Target, a bacterial FlgD/Vpr Ig-like domain-containing protein: MHQNYPNPFNPSTEIRFEIPTARDVQLRIYNQLGQTVRTLVDNRMKAGTYALEWDGQDQMGRSVASGVYFYNLEAGDFNQIRKMTLVK

Starting design, a 90-residue minibinder: SKVERFLRRKEKNAIENFEEMLAGGGLSKSELTESEKKVIALLFRMQLRKILRKIKKKIKREKIDLSKFRLVIYVNEDGDITSYEFEEIN

Folding the sequences together gives this model.
Amino acid sequence: MHQNYPNPFNPSTEIRFEIPTARDVQLRIYNQLGQTVRTLVDNRMKAGTYALEWDGQDQMGRSVASGVYFYNLEAGDFNQIRKMTLVK
Amino acid sequence: SKVERFLRRKEKNAIENFEEMLAGGGLSKSELTESEKKVIALLFRMQLRKILRKIKKKIKREKIDLSKFRLVIYVNEDGDITSYEFEEIN
Repeated sequence: MHQNYPNPFNPSTEIRFEIPTARDVQLRIYNQLGQTVRTLVDNRMKAGTYALEWDGQDQMGRSVASGVYFYNLEAGDFNQIRKMTLVK
Repeated sequence: SKVERFLRRKEKNAIENFEEMLAGGGLSKSELTESEKKVIALLFRMQLRKILRKIKKKIKREKIDLSKFRLVIYVNEDGDITSYEFEEIN
């Protein structure tokens, strides 16, 4: 999984990742308290290259505050955590 | 149980190594505050527990002999969990 671009961002950023073989994939966004803000992906995905957009909204469709967020990719046994910064 | 004790020990060691990596510079190219390090460590622990639950099921299903095999969890320079394997103890 690549670092999000743009970063910092306002209000949208792109997260790119590669899936080498079909597997269950989860991509979640967390706030600075470790709380889940948004789940962008939670399904089985085929092998391929993916680019997903986060629009700075929580699961309820509400805009989140400026600040630091973390995005976490789980893909089979693979796990990556990265930091991103929303600047409004 | 013996399996649970084995896995708890691996969990503890993996978390300590990850926290040392965070203290030594954090995720590649990122400067992290102390509170951000705590959140990243929390998320790592949550994800590690998920992987260890899968490994526990594999140990029981395949009846892996923990006197003959050690568990290796691979973590790269960025703090990513990339894979695991059972390695024969010589």

The site is a stretch of target strands and loops, with Y30, V68, F70 and I81 forming a hydrophobic patch. Acidic E74 and D77 lie toward one end of the site, and basic R82 and K83 toward the other. The binder lays its second helix across the patch and pairs its second strand with the target backbone at N79.

Nothing here was tested at the bench: all structures and effects on binding are model predictions. Each mutant is built on and compared with the template, meaning the best design up to that point. Edits always refer to binder residues.

E31A+K54E+D80A is predicted to be severely damaging. No reliable pose emerges, so only the old contacts can be read. Binder D80 has a salt bridge to target R82 and a hydrogen bond to target Q80, and alanine can make neither. K54E puts an acid where lysine bonds to the backbone of target G76, close to the target's own acids. Either could explain the loss, while the bond from binder E31 to target K83 involves backbone and may be less sensitive.

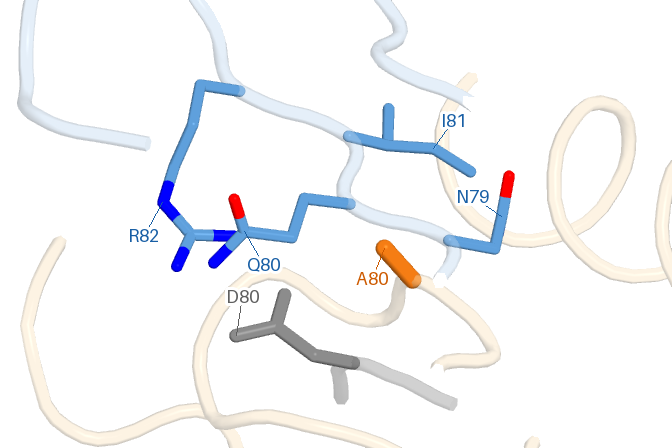
D80A laid onto the template's pose near target Q80 and R82, with the old side chain gray, the new one orange and target residues blue. The close-ups each come from a single predicted structure, whose polar contacts are dashed; the discussion ignores those that don't recur across predictions.

E31D+E36Y+T82D is predicted to destabilize the complex greatly, and the binder cannot be placed with confidence. In the template, E36 rests against target V68 and F70 and forms a salt bridge with target K83, which tyrosine cannot do. T82D brings a charge to a position that leans on target F78. These plausible costs cannot be separated from each other or from the shortening at binder position 31.

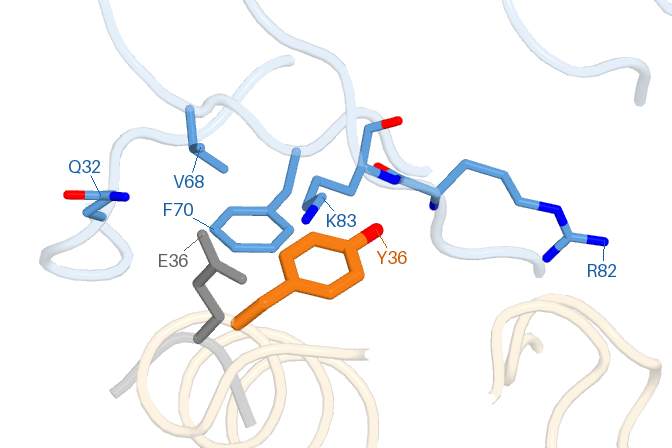
E36Y laid onto the template's pose near target V68, F70 and K83.

With L43I+K54R, the modelled interaction gets stronger. Binder I43 keeps leucine's contacts with target Y30, F70 and I81 and also touches target N72. Binder R54 retains the hydrogen bond to the target G76 backbone and adds a salt bridge to target E74, as suits a long side chain whose charged tip can serve several partners. Nearby, binder I40 gains contact with target I81, although binder T82 leaves target F78. Neither edit can take sole credit, and both go into the template.

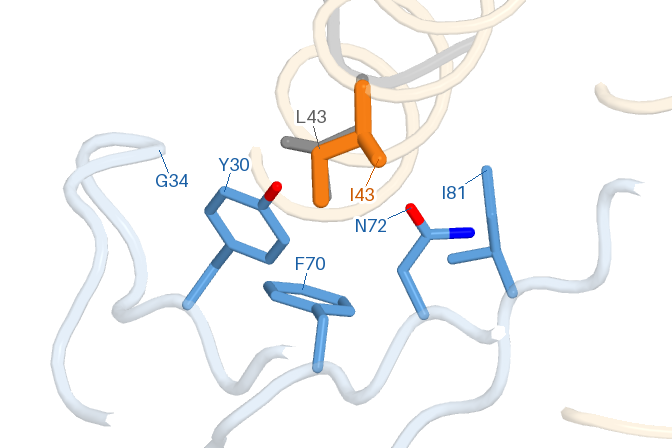
L43I among target Y30, F70, N72 and I81.

L42R+I43F+I51M makes the modelled interaction much weaker. Binder F43 touches target Y30, G34 and I81 but gives up F70 and N72, and neighboring binder residues lose packing too. The ring is probably too bulky to sit where isoleucine does. Binder R42 gains a hydrogen bond to the target L33 backbone, evidently not enough to compensate, and binder M51 finds no lasting partner.

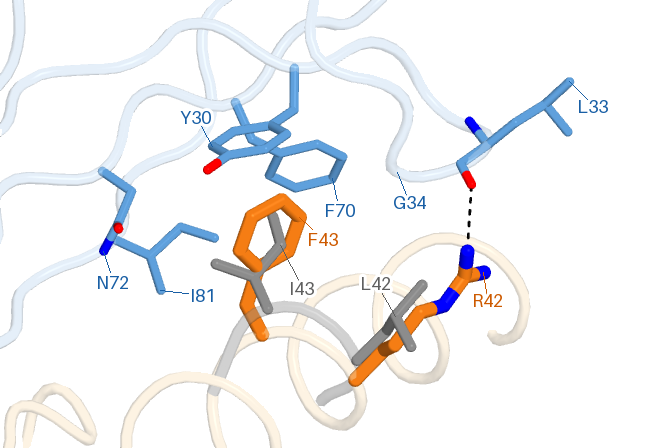
I43F and L42R near target Y30, L33, G34 and F70.

S28K+G79A is predicted to be tolerated, with no real change. Binder position 28 has no persistent target contact as serine or lysine, and binder G79 only grazes target N79, a touch that alanine loses. Both positions seem peripheral. The template stays as it is.

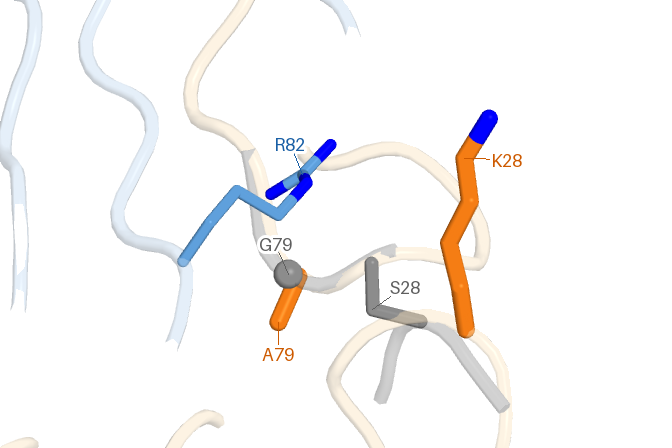
S28K and G79A, with target R82.

L32I+L42D also leaves the modelled interaction about the same. Binder I32 makes less contact with target K83 than leucine does, and binder D42 loses a marginal contact with target G34. Elsewhere, binder T82 returns to target F78 while binder I43 slips off target F70. Neither leucine appears essential, and the edits are not kept.

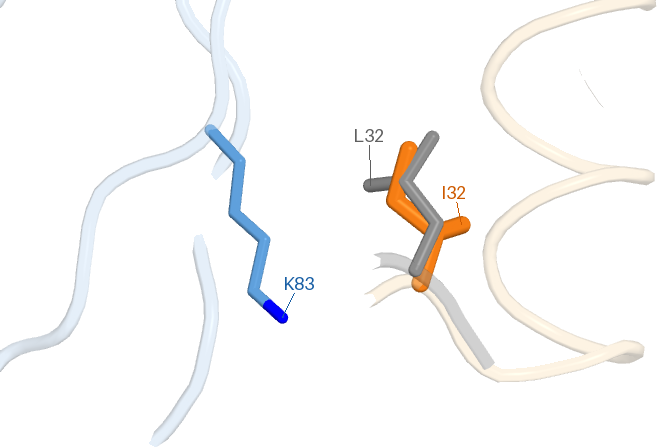
L32I beside target K83.

S28T+I40Q is predicted to be highly damaging and yields no trustworthy pose. Binder position 28 makes no steady contact and has already accepted lysine, so suspicion falls on I40Q. Isoleucine there covers target F70 and I81, and an amide in its place would probably be buried with its polar groups poorly satisfied.

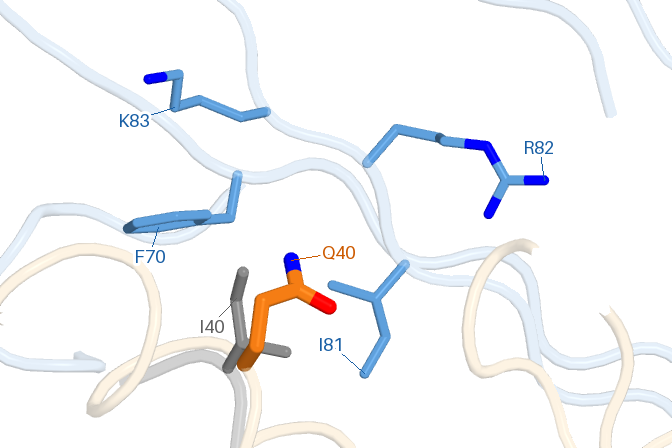
I40Q laid onto the template's pose near target F70 and I81.

F18Y+S28N+I51L is predicted to stabilize the complex. Binder L51 settles against target D77, which isoleucine only brushes, perhaps because branching farther from the backbone puts its bulk within reach. Binder Y18 just reaches target I81, and binder N28 has no regular partner. On the binder's strand, D80 hydrogen-bonds to target Q80 and T82 regains target F78, while M46 on the helix loses target Y30. The gain belongs to the combination, which becomes the template.

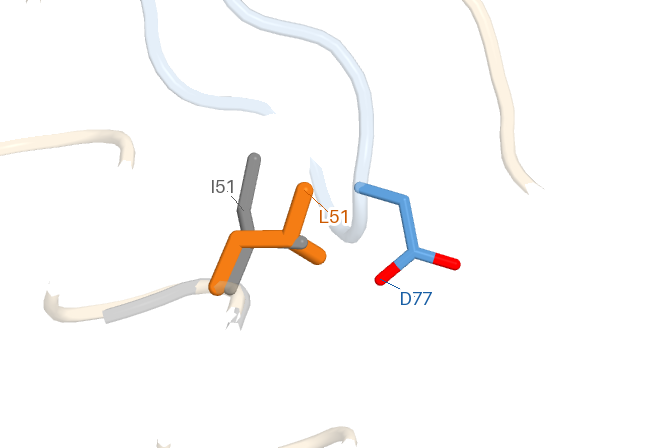
I51L beside target D77.

E31D+K50F+I81A is predicted to destabilize the complex sharply. Binder K50 has a salt bridge to target E74 and a hydrogen bond to target Q26, whereas phenylalanine hardly meets this polar surface. The strand pairing also shifts: binder A81 lies against target F78 and Q80, and binder T82 takes over the backbone bond to target N79. Binder D31 keeps the bond to target K83, so the lost charge and the slipped strand are the likelier causes.

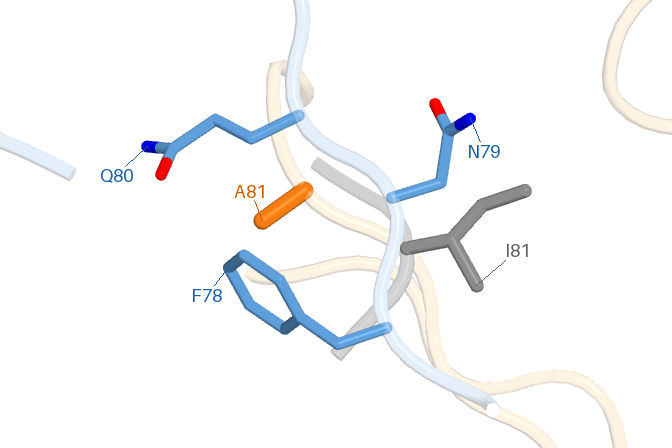
I81A near target F78, N79 and Q80, with the old binder laid onto the new pose.

For L32F+R54S, the modelled interaction gets weaker. In the current template, R54 forms salt bridges with target E74 and D77 and bonds to the G76 backbone. Serine is short and neutral and keeps none of this, which probably accounts for the decline. Binder F32 does pack against target K83, but binder E31 loses its bond to that residue and binder E36 comes off target V68.

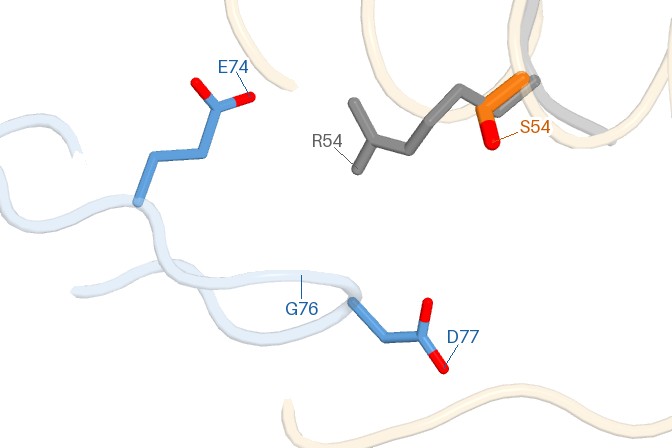
R54S near target E74, G76 and D77.

E31S+F44R is predicted to be damaging. Binder S31 preserves the backbone hydrogen bond to target K83, and binder R44 makes fuller contact with target I81 than phenylalanine does, although binder I81 stops packing against target N79. The contacts do not clearly explain the result. A charge beside the hydrophobic patch may be costly, or the phenylalanine may support the binder's own fold.

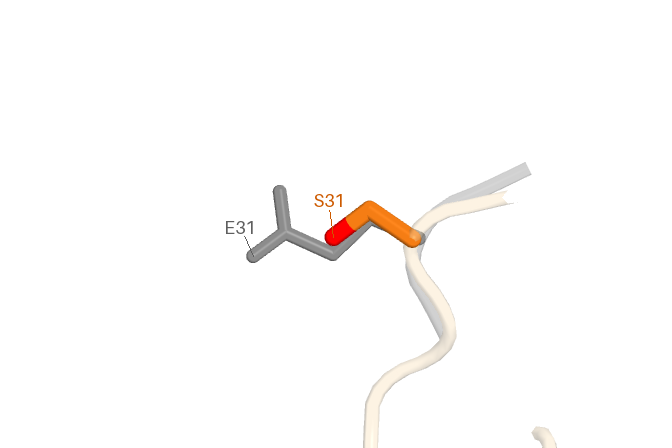
E31S, with no target residue close enough to be drawn.

I43E+R54K+Y84W is predicted to destabilize the complex severely, leaving no dependable pose. Glutamate at binder position 43 would press a charge into the patch around target Y30, F70 and I81, and is the leading suspect. Lysine at position 54 is compatible with a pose in the starting design, though it may give up arginine's salt bridges. The effect of enlarging binder Y84, which rests on target D77, cannot be isolated.

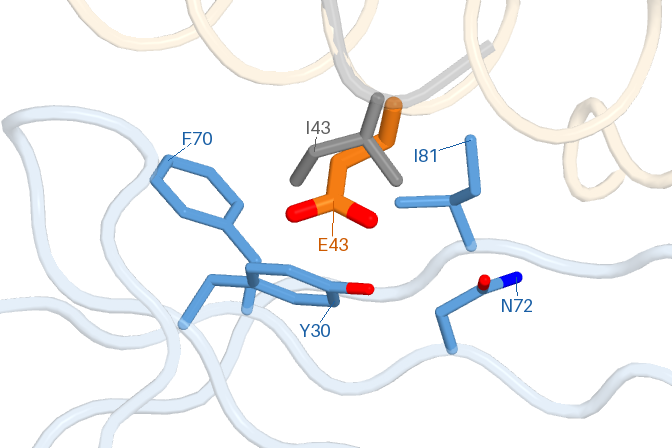
I43E laid onto the template's pose among target Y30, F70, N72 and I81.

R54I+D78H+D80K is predicted to be very damaging, and the model again settles on no pose. Isoleucine cannot replace arginine's bonds to target E74, G76 and D77. At the other end, both binder acids near target R82 disappear, and D80K would turn a salt bridge into repulsion. Charge matching probably suffers at both places.

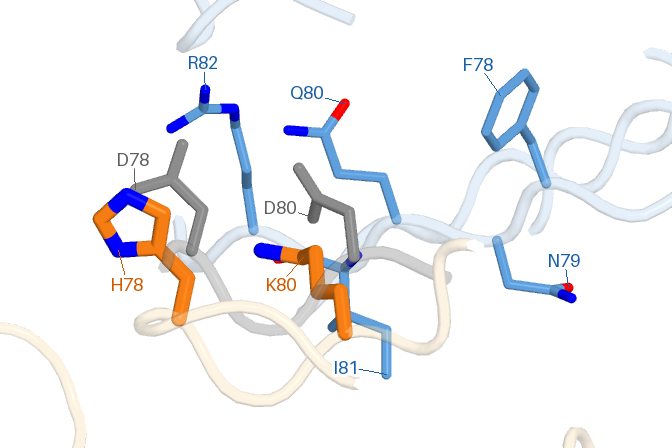
D80K and D78H near target Q80 and R82.

With I40H+F44Y, the modelled interaction gets far weaker. Binder H40 still contacts target F70 and I81 and even adds a hydrogen bond to the I81 backbone, while binder Y44 remains at the fringe of target I81. The contacts alone do not account for the drop. As with glutamine at position 40, burying a polar group may cost more than it returns, though the tyrosine could contribute.

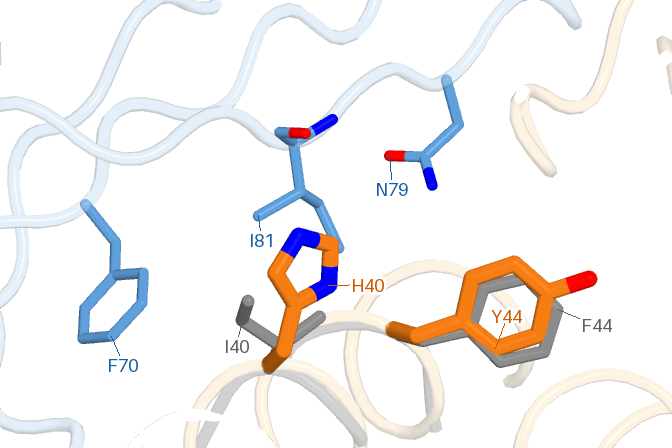
I40H and F44Y near target F70, N79 and I81.

I43N+L51V is predicted to be strongly damaging, with no credible placement of the binder. Asparagine is close to isoleucine in size but polar, suggesting that binder position 43 needs hydrophobicity as well as fit. Valine at position 51 may also be too short to reach target D77.

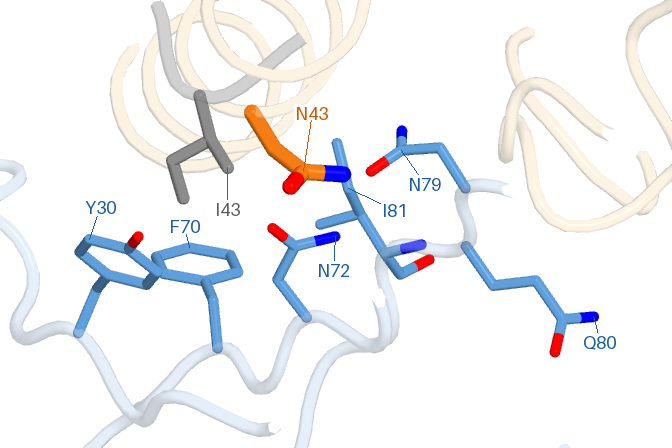
I43N laid onto the template's pose among target Y30, F70, N72 and I81.

V39L+R54A+D80E makes the modelled interaction much weaker, and the pose becomes uncertain. Alanine removes the side chain that bonds to target E74, G76 and D77. However, serine at that position still allows a pose, so the other edits may add to the loss. Leucine could crowd target Q32 and F70, where binder V39 fits, and the longer glutamate could misalign the bonds to target Q80 and R82.

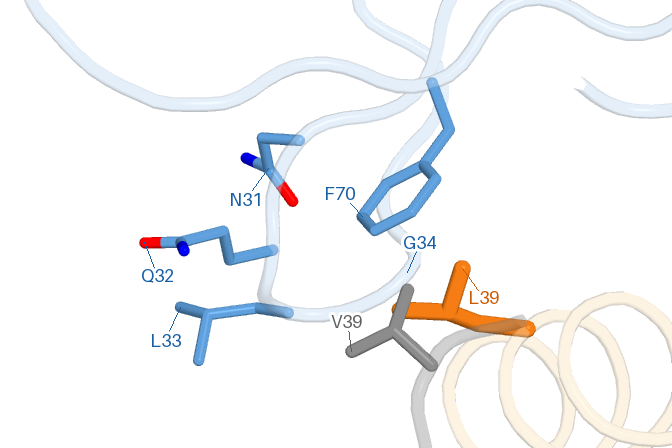
V39L near target Q32 and F70.

S30A+R54V is predicted to destabilize the complex. Binder S30 has only a faint contact with target K83 to lose, whereas binder V54 drops all of arginine's interactions. Binder L51, D80 and T82 also lose their respective packing on target D77, hydrogen bond to Q80 and packing on F78. This suggests that R54 helps hold the neighboring interface in place.

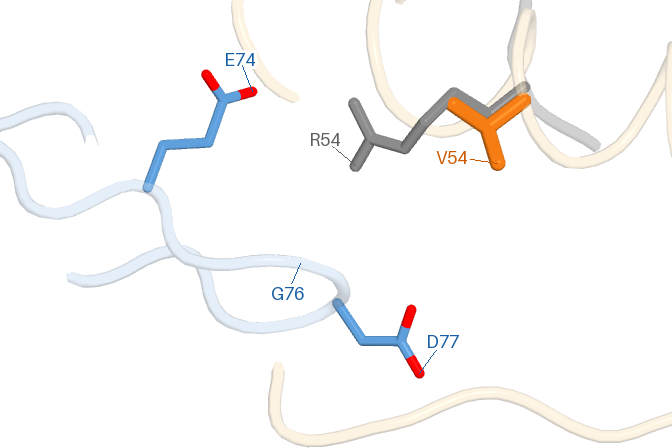
R54V near target E74, G76 and D77.

K29Y+I40W+Q47R gives a weaker modelled interaction. Binder Y29 removes a like-charge approach to target R82, and binder W40 covers target F70 and I81 and extends to R82. Binder R47 keeps glutamine's bond to target N72 and adds bonds to target Q26 and Y30, but brings its charge close to target R28. Meanwhile, binder K50 loses target Q26, binder E31 loses target K83 and binder T82 loses target F78. The larger side chains may be displacing useful contacts as they make their own.

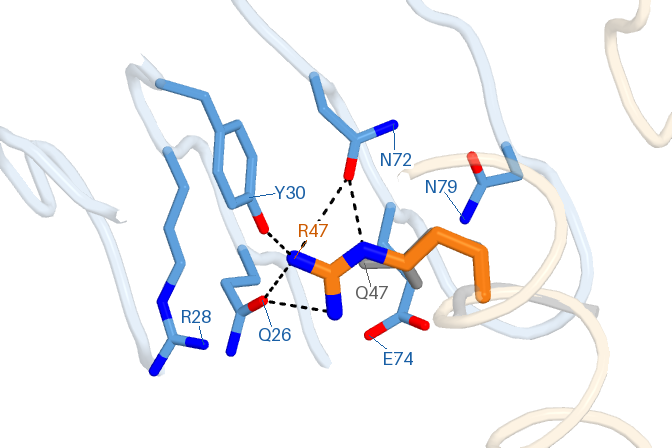
Q47R among target Q26, R28, Y30 and N72.

The best design overall carries F18Y+S28N+L43I+I51L+K54R. Its interface is modelled with confidence, and it is predicted to form a much more stable complex than the starting design.

Final design: SKVERFLRRKEKNAIENYEEMLAGGGLNKSELTESEKKVIALIFRMQLRKLLRRIKKKIKREKIDLSKFRLVIYVNEDGDITSYEFEEIN

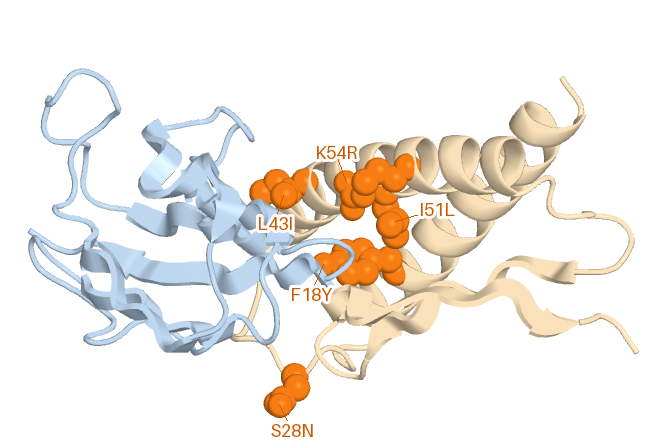
The final complex, with the target pale blue, the binder pale orange and the side chains that differ from the start as orange spheres.

The predictions favor compact aliphatic side chains over the target's Y30, F70 and I81 patch, supplied by binder V39, I40 and I43. Mutants with polar, charged or aromatic residues at position 40 or 43 all fare worse, even when they add a hydrogen bond. Beside the patch, neutral binder Q47 bonds to target N72 without bringing a positive charge to target R28.

Around this core, the predictions favor matched charges: binder K50 and R54 facing target E74 and D77, with L51 packed alongside, and binder E36 and D80 facing target K83 and R82, respectively. They also favor keeping binder I81 paired with the backbone of target N79, flanked by binder T82 and Y84. Binder positions 28, 32, 42 and 79 appear more forgiving. Since every mutant combines edits, these preferences are inferences, but they argue against burying polar groups, overfilling the patch, shifting the strand or removing the charged anchors.